The target was a bacterial RelE/StbE family addiction module toxin.

Target sequence: MVYQIVILSKAFHSLESLDKLTAKRILDKLSWLSQNFDNITHSPLKDAFSGTYKLRVGEWRVIYSFDVDKRVITVHLIGHRRDIYKLH

Starting minibinder sequence: MSEKEKEIEKELNKLFKDALKEVEKLMKERKEGGDKDTKKKLKLTYLLLLILGMKRKLKKGVKEGRDVKEIAKELKDDFKEFKEVLKEVRQ

Modelled complex:
């Protein structure tokens, strides 16, 4: 089951600020997430990030949500593990 | 900045505009054809990021007074990668 990927403006601007090799690794991992969505255990976040999940790509984190009925993954934030949870 | 440097900057900006139009066209064609290949969509997103990165490098370099010919040489590898990834999208 392949999910569509929607990257919100803030996450896209974070990708734009990264070196191109890191951005490519993150995009490749998002492709993997889309293709394997039904077969993985998603890592939920709590508190201020409740209703979203994390994807690890090296030292980087992708915060996403999803809609099972529409088969859409929404990427909200991308950032370094040291910084990503400070945004809230 | 010399007249030749202004011409190089104008040519680079035209290349960015043309590359952006090509990426936007491919994004539209995929949607209209009902193509659900998320992998190709994410490669198109990467192509967009390459274009925006090159535009930012040119703008920053010009603002800092750098030689536009040197900036253009630095962008050559980015254009080469853009062309290679574009070929992958079209396969």
């Amino acid at each position: 089951m392949v999910y569509q990927i929607v990257i919100l403006s803030k996450a896209f601007h974070s990708l734009e600020s990264l070196d191109k090799l890191t951005a490519k690794r993150i995009l490749d991992k998002l492709s993997w997430l889309s293709q394997n969505f039904d077969n993985i255990t998603h890592s939920p976040l709590k508190d201020a990030f409740s209703g979203t999940y994390k994807l690890r790509v090296g030292e980087w984190r992708v915060i996403y949500s999803f809609d099972v009925d529409k088969r859409v993954i929404t990427v909200h934030l991308i950032g370094h593990r040291r910084d990503i949870y400070k945004l809230h | 900045m010399s007249e030749k440097e202004k011409e190089i900057e104008k040519e680079l900006n035209k290349l960015f505009k043309d590359a952006l139009k090509e990426v936007e066209k491919l994004m539209k064609e995929r949607k209209e054809g009902g193509d659900k290949d998320t992998k190709k969509k994410l490669k198109l997103t990467y192509l967009l990021l390459l274009i925006l990165g090159m535009k930012r490098k040119l703008k920053k370099g010009v603002k800092e007074g750098r030689d536009v010919k040197e900036i253009a040489k630095e962008l050559k590898d980015d254009f080469k990668e853009f062309k290679e990834v574009l070929k992958e999208v079209r396969q």

All structures and binding outcomes described here were computed rather than measured in a laboratory.

## Trial 1: K41P

The binder substitution K41P appeared detrimental to predicted binding, so the starting design remained the parent sequence, the one on which the next trial was built. K41, in binder helix 2, had hydrogen-bonded to the backbone of target strand residue I5. Proline made no lasting contact, and binder T38 lost its hydrogen bond to the target's Y3 backbone and its packing against I5, touching V2 instead. Proline probably distorted this end of the helix.

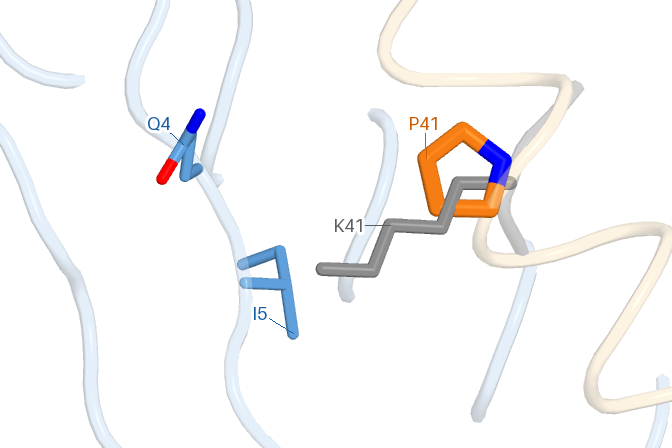
K41P beside target Q4 and I5, with the old side chain gray, the new one orange and target residues blue. Here and below, any dashes link polar atoms that lie close in one sampled model; the text follows the consensus of the predictions, so the two can differ.

## Trial 2: K36Q, L49K, L52K

With K36Q, L49K and L52K present, the binder's hold was predicted to loosen greatly, and no reliable bound arrangement emerged. Binder L49 had rested against target helix residues F12, L15 and E16, and binder L52 against F12 and E16. Burying charge at position 49 was a plausible cause, although the substitutions were not tested separately.

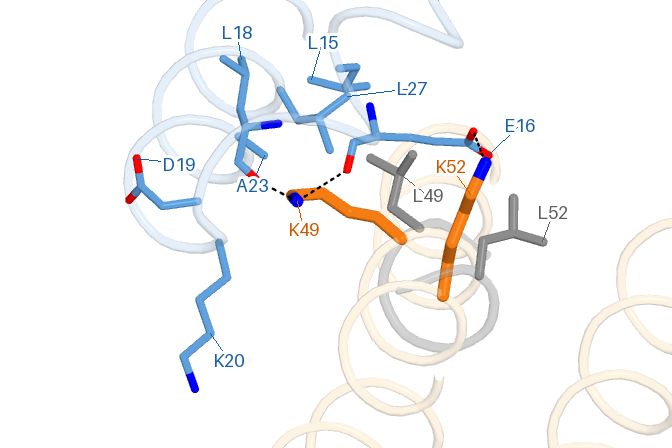
L49K and L52K with target L15, E16, K20, L27 and their neighbors.

## Trial 3: K41V, L52H, R56H

The combined effect of K41V, L52H and R56H was a reduction in modelled target engagement. V41 only grazed target I5, without the backbone hydrogen bond. H52 kept target E16 but lost F12, and H56 gave up arginine's salt bridge and backbone hydrogen bond to target E16. Any of these losses along helix 2 could have contributed.

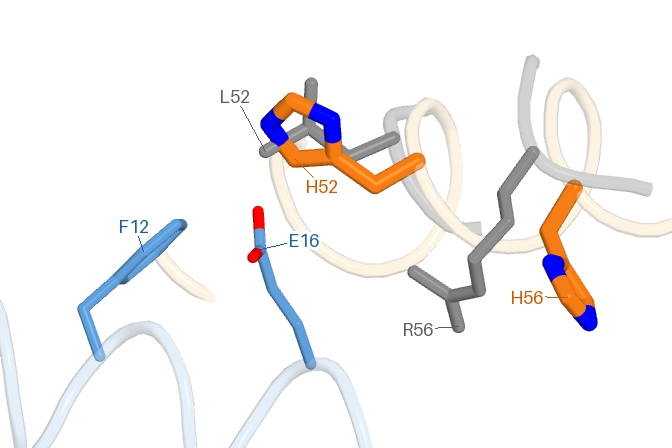
L52H and R56H beside target F12 and E16.

## Trial 4: L42D, L49P, D78N

When L42D, L49P and D78N entered the parent sequence, predicted binding declined sharply, and the binder could not be placed with confidence. L42 had nestled against target I5, L30 and S31, while D78, in binder helix 3, had formed a salt bridge with target K20. Each change carried a likely cost: charge on a largely nonpolar patch, proline within a helix, and removal of an ion pair.

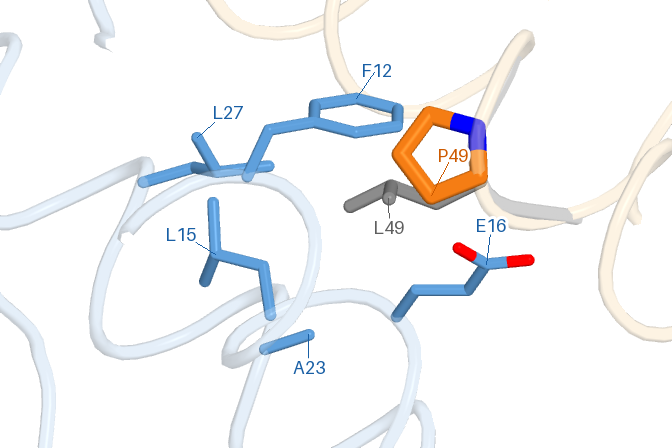
L49P laid onto the parent's pose, with target F12, L15, E16, A23 and L27.

## Trial 5: K36S, L49T, E81Y

There was reason to expect weaker binding from K36S, L49T and E81Y. The binder adopted a different pose, in which neither S36 nor T49 kept a stable contact. E81 had paired with target K20, whereas Y81 lay against target V6 and hydrogen-bonded to the I7 backbone. Losing both the leucine's bulk and the salt bridge may have unseated the original arrangement.

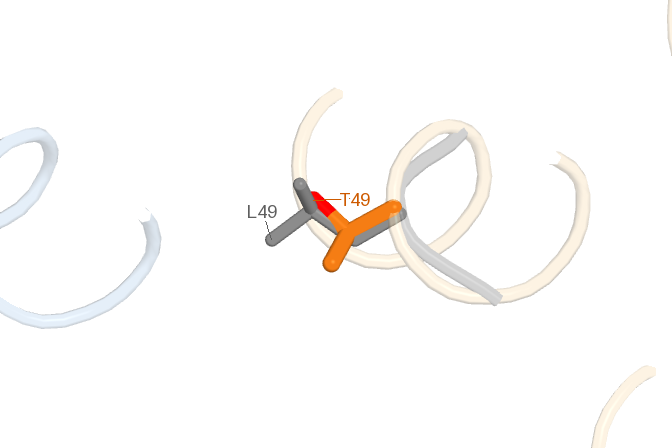
L49T with the old binder laid onto the new pose and no target residue near enough to draw.

## Trial 6: Y46L, L48R, L52R

Y46L, L48R and L52R together appeared harmful to computed binding, and the binder's placement became uncertain. Y46 had leaned on target K24 and L27, and both leucines had touched target F12. Two charged arginines probably made a poor cover for that aromatic ring, though the smaller residue at 46 may also have mattered.

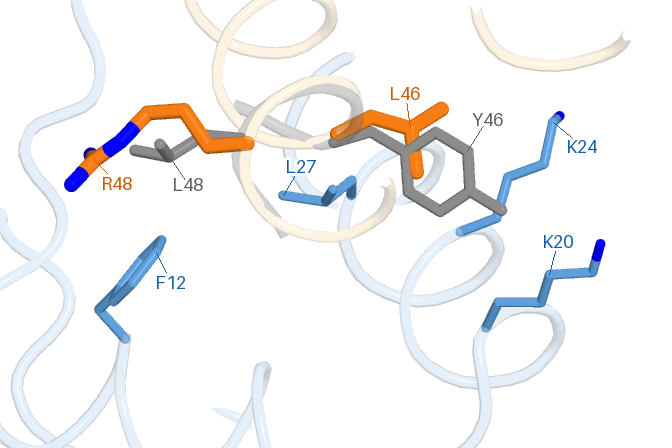
Y46L and L48R near target F12, K20, K24 and L27.

## Trial 7: L42R, T45I, Y46W

With L42R, T45I and Y46W in place, the binder's grip was expected to slacken considerably. No dependable pose remained to explain why. The original residues had covered target I5, F12, K24, L27, L30 and S31. All three replacements were larger, and arginine's charge seemed especially ill suited to target I5 and L30.

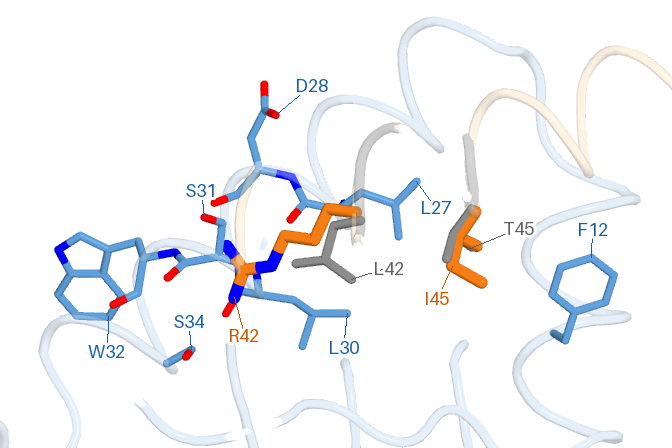
L42R and T45I laid onto the parent's pose, with target F12, L27, L30, S31 and nearby residues.

## Trial 8: Y46L, L52R, R56K

Relative to the parent sequence, Y46L, L52R and R56K reduced predicted engagement. L46 still met target K24 and L27, and R52 kept target F12 and E16 while adding a salt bridge to the latter. However, K56 made no persistent contact, and binder L48 lost target F12. The new ion pair apparently did not offset the other changes.

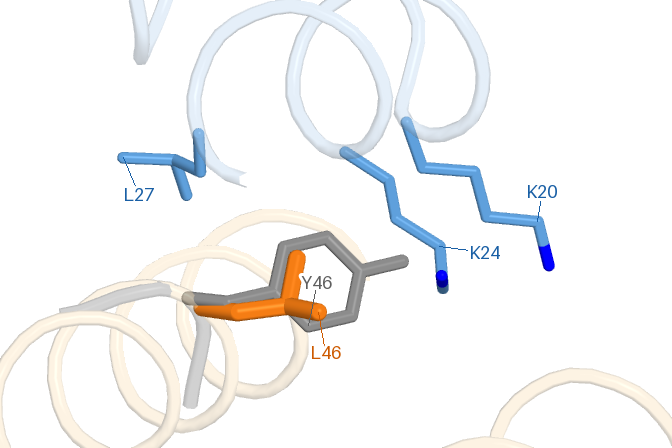
Y46L beside target K20, K24 and L27.

## Trial 9: K36S

When K36S alone was introduced, predicted binding improved, and the variant became the parent sequence. K36, in a binder loop, had only brushed target V2 and Q4, and serine made no regular contact, so the contacts did not explain the gain. The result did suggest that trial 5 had suffered from its other substitutions.

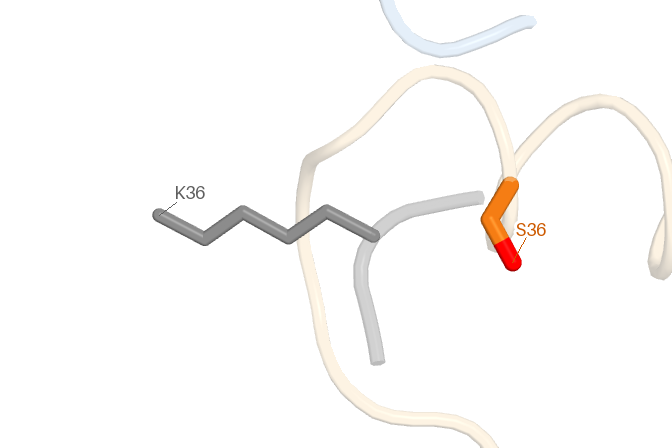
K36S with the old binder laid onto the new pose and no target residue within drawing range.

## Trial 10: S36K, K39E, K41F

The calculations gave reason to expect much stronger binding from S36K, K39E and K41F, and all three were carried forward. The restored K36 lay against target Q4. Where K39 had scarcely reached target S31, E39 hydrogen-bonded to both S31 and Q35. F41 exchanged a backbone hydrogen bond for packing against target I5 and I7, nonpolar strand residues well suited to an aromatic ring.

These gains apparently outweighed the loss of binder L42's contact with target L30 and binder R56's salt bridge to target E16. No single substitution could be given the credit.

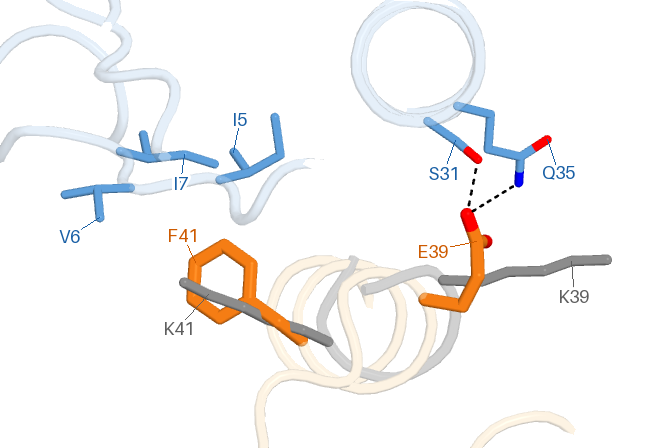
K39E and K41F with target I5, V6, I7, S31 and Q35.

## Trial 11: T38N, Y46V, L49M

Against the new parent sequence, T38N, Y46V and L49M appeared highly detrimental to predicted binding, leaving no trustworthy pose. T38 had hydrogen-bonded to the target's Y3 backbone and touched I5, Y46 had spanned target K20, K24 and L27, and L49 had covered target F12, L15 and E16. Reshaping all three sites probably spoiled the fit, even though methionine kept position 49 nonpolar.

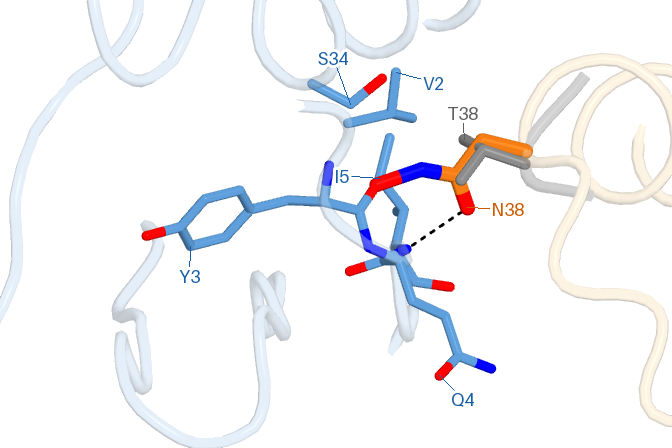
T38N near target V2, Y3, Q4, I5 and S34.

## Trial 12: L42K

With L42K as the only substitution, the modelled hold loosened drastically, and the binder found no well-defined position. Leucine had sat against target I5 and S31, where a lysine's charge would probably be costly to bury. This fitted the combinations containing L42D and L42R, and showed that a change here could suffice.

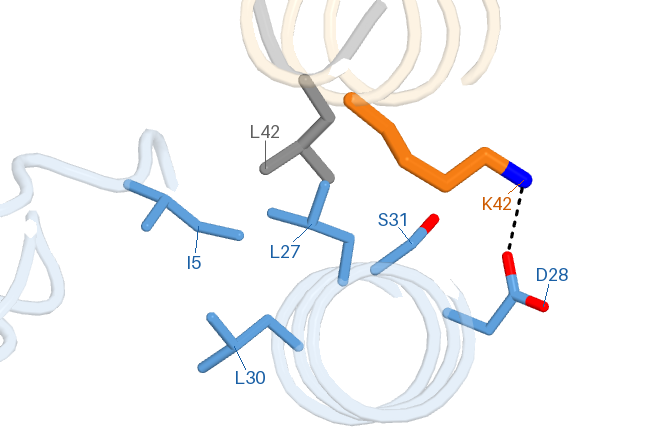
L42K among target I5, L27, D28, L30 and S31.

## Trial 13: T45I

T45I left computed engagement comparable to that of the parent sequence and was not kept. Threonine had touched only target F12; isoleucine also reached I7 and L27, and binder L42 regained target L30. The site accommodated a larger nonpolar side chain, but the added contacts brought no clear advantage.

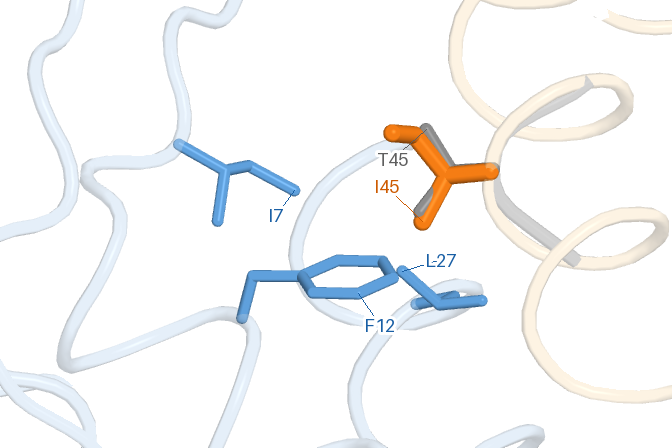
T45I beside target I7, F12 and L27.

## Trial 14: L48P

When L48P was introduced, predicted binding fell steeply. Proline lost the leucine's contact with target F12, as did binder L52, one turn along helix 2. Because proline cannot donate a helical backbone hydrogen bond, local distortion probably compounded the missing packing.

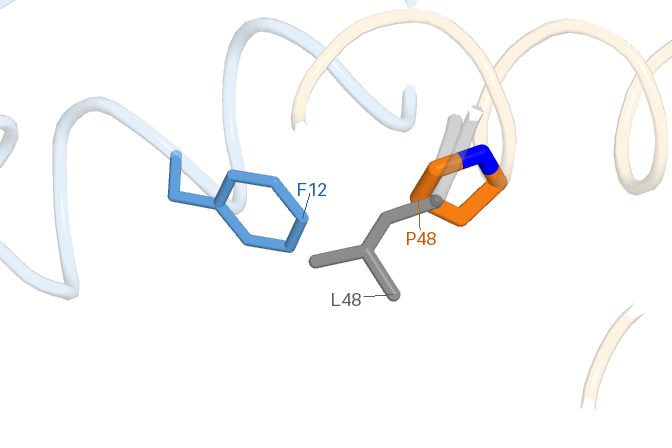
L48P beside target F12.

## Trial 15: T45I, L52K, E64K

T45I, L52K and E64K were expected to make binding neither stronger nor weaker, and the parent sequence stood. I45 again reached target I7, F12 and L27, while K52 retained target E16 but lost F12. Position 64 made no sustained contact before or after. Lysine at 52 was therefore tolerable in this setting, although I45 may have compensated for it.

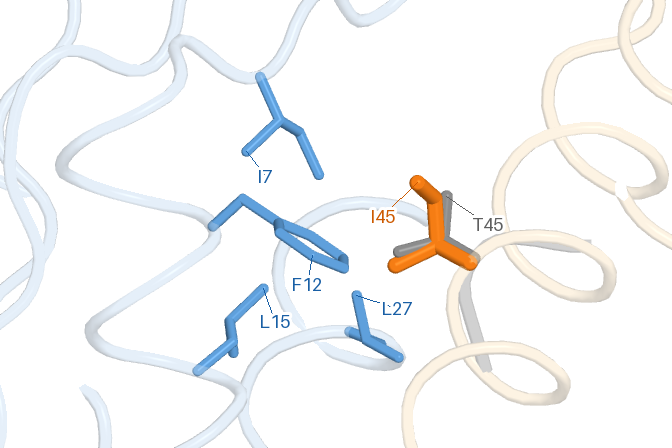
T45I with target I7, F12, L15 and L27.

## Trial 16: F41R, Y46F, L52M

F41R, Y46F and L52M appeared very damaging to modelled binding. R41 hydrogen-bonded to target Q4 instead of covering I5 and I7, and binder E39 lost its hydrogen bonds to target S31 and Q35. F46 kept target K24 and L27 but not K20, M52 preserved the leucine's contacts, and binder L42 regained target L30. The losses around positions 39 and 41 seemed the likeliest cause, though F41R was not isolated.

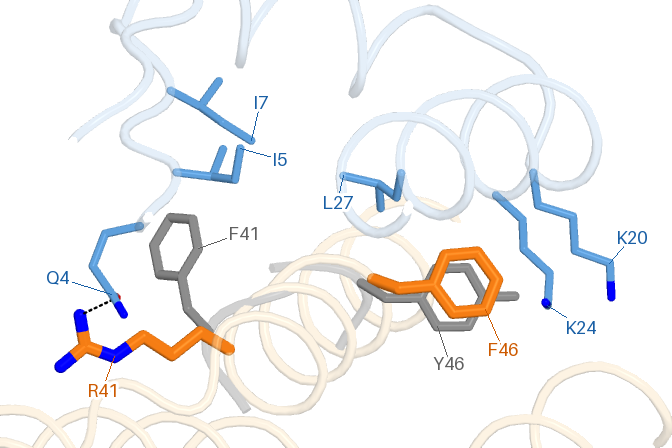
Y46F and F41R with target Q4, I5, I7, K20, K24 and L27.

## Trial 17: R56K

With R56K present, the binder's hold was predicted to stay about the same, and the substitution was not adopted. Lysine kept the hydrogen bond to the backbone of target E16 and added packing and a salt bridge with that residue. Either long, basic side chain seemed adequate in this background.

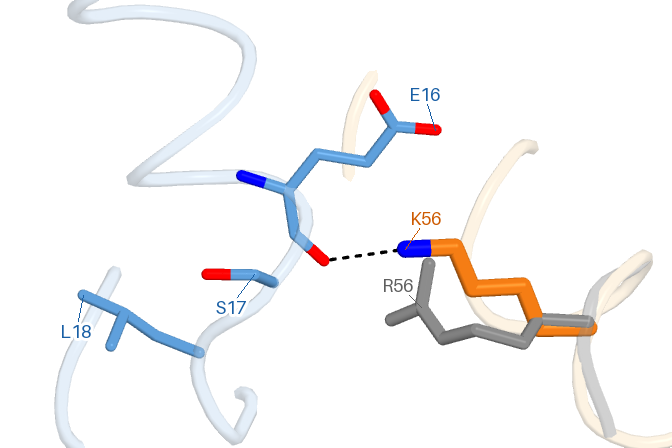
R56K beside target E16, S17 and L18.

## What the predictions favored

The best design came from trial 10 and was predicted to bind far better than the start, with a confidently modelled interface. Because position 36 had returned to lysine, its only net substitutions were K39E and K41F.

Final sequence: MSEKEKEIEKELNKLFKDALKEVEKLMKERKEGGDKDTEKFLKLTYLLLLILGMKRKLKKGVKEGRDVKEIAKELKDDFKEFKEVLKEVRQ

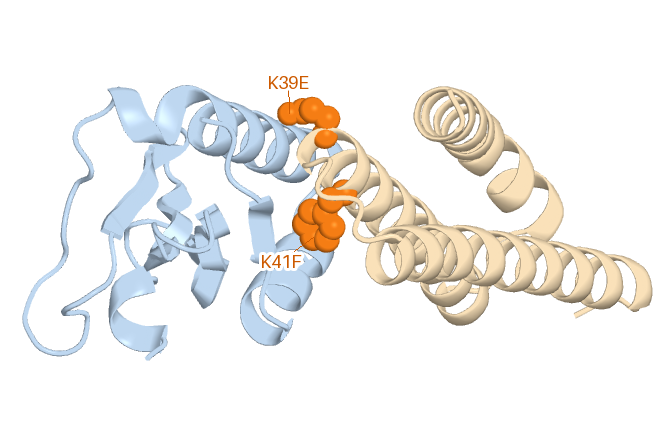
The final complex, with the target pale blue, the binder pale orange and the side chains changed by K39E and K41F as orange spheres.

The predictions favored an unbroken binder helix 2 with a largely nonpolar face: F41 and L42 against target I5, with F41 also reaching I7; L48 and L49 around target F12; and Y46 across target K20, K24 and L27. Polar contacts bordered this face, joining binder T38 to the target's Y3 backbone, binder E39 to target S31 and Q35, and binder D78 and E81 to target K20. Support for these polar residues, and for F41, Y46 and L49, came only from combined substitutions.

There was latitude for threonine or isoleucine at binder position 45, arginine or lysine at 56 and, alongside I45, lysine in place of leucine at 52. The predictions argued most directly against proline in helix 2 and charge at 42. Less directly, they disfavored polar residues at 49, arginine at 48, and replacing the phenylalanine at 41 with arginine.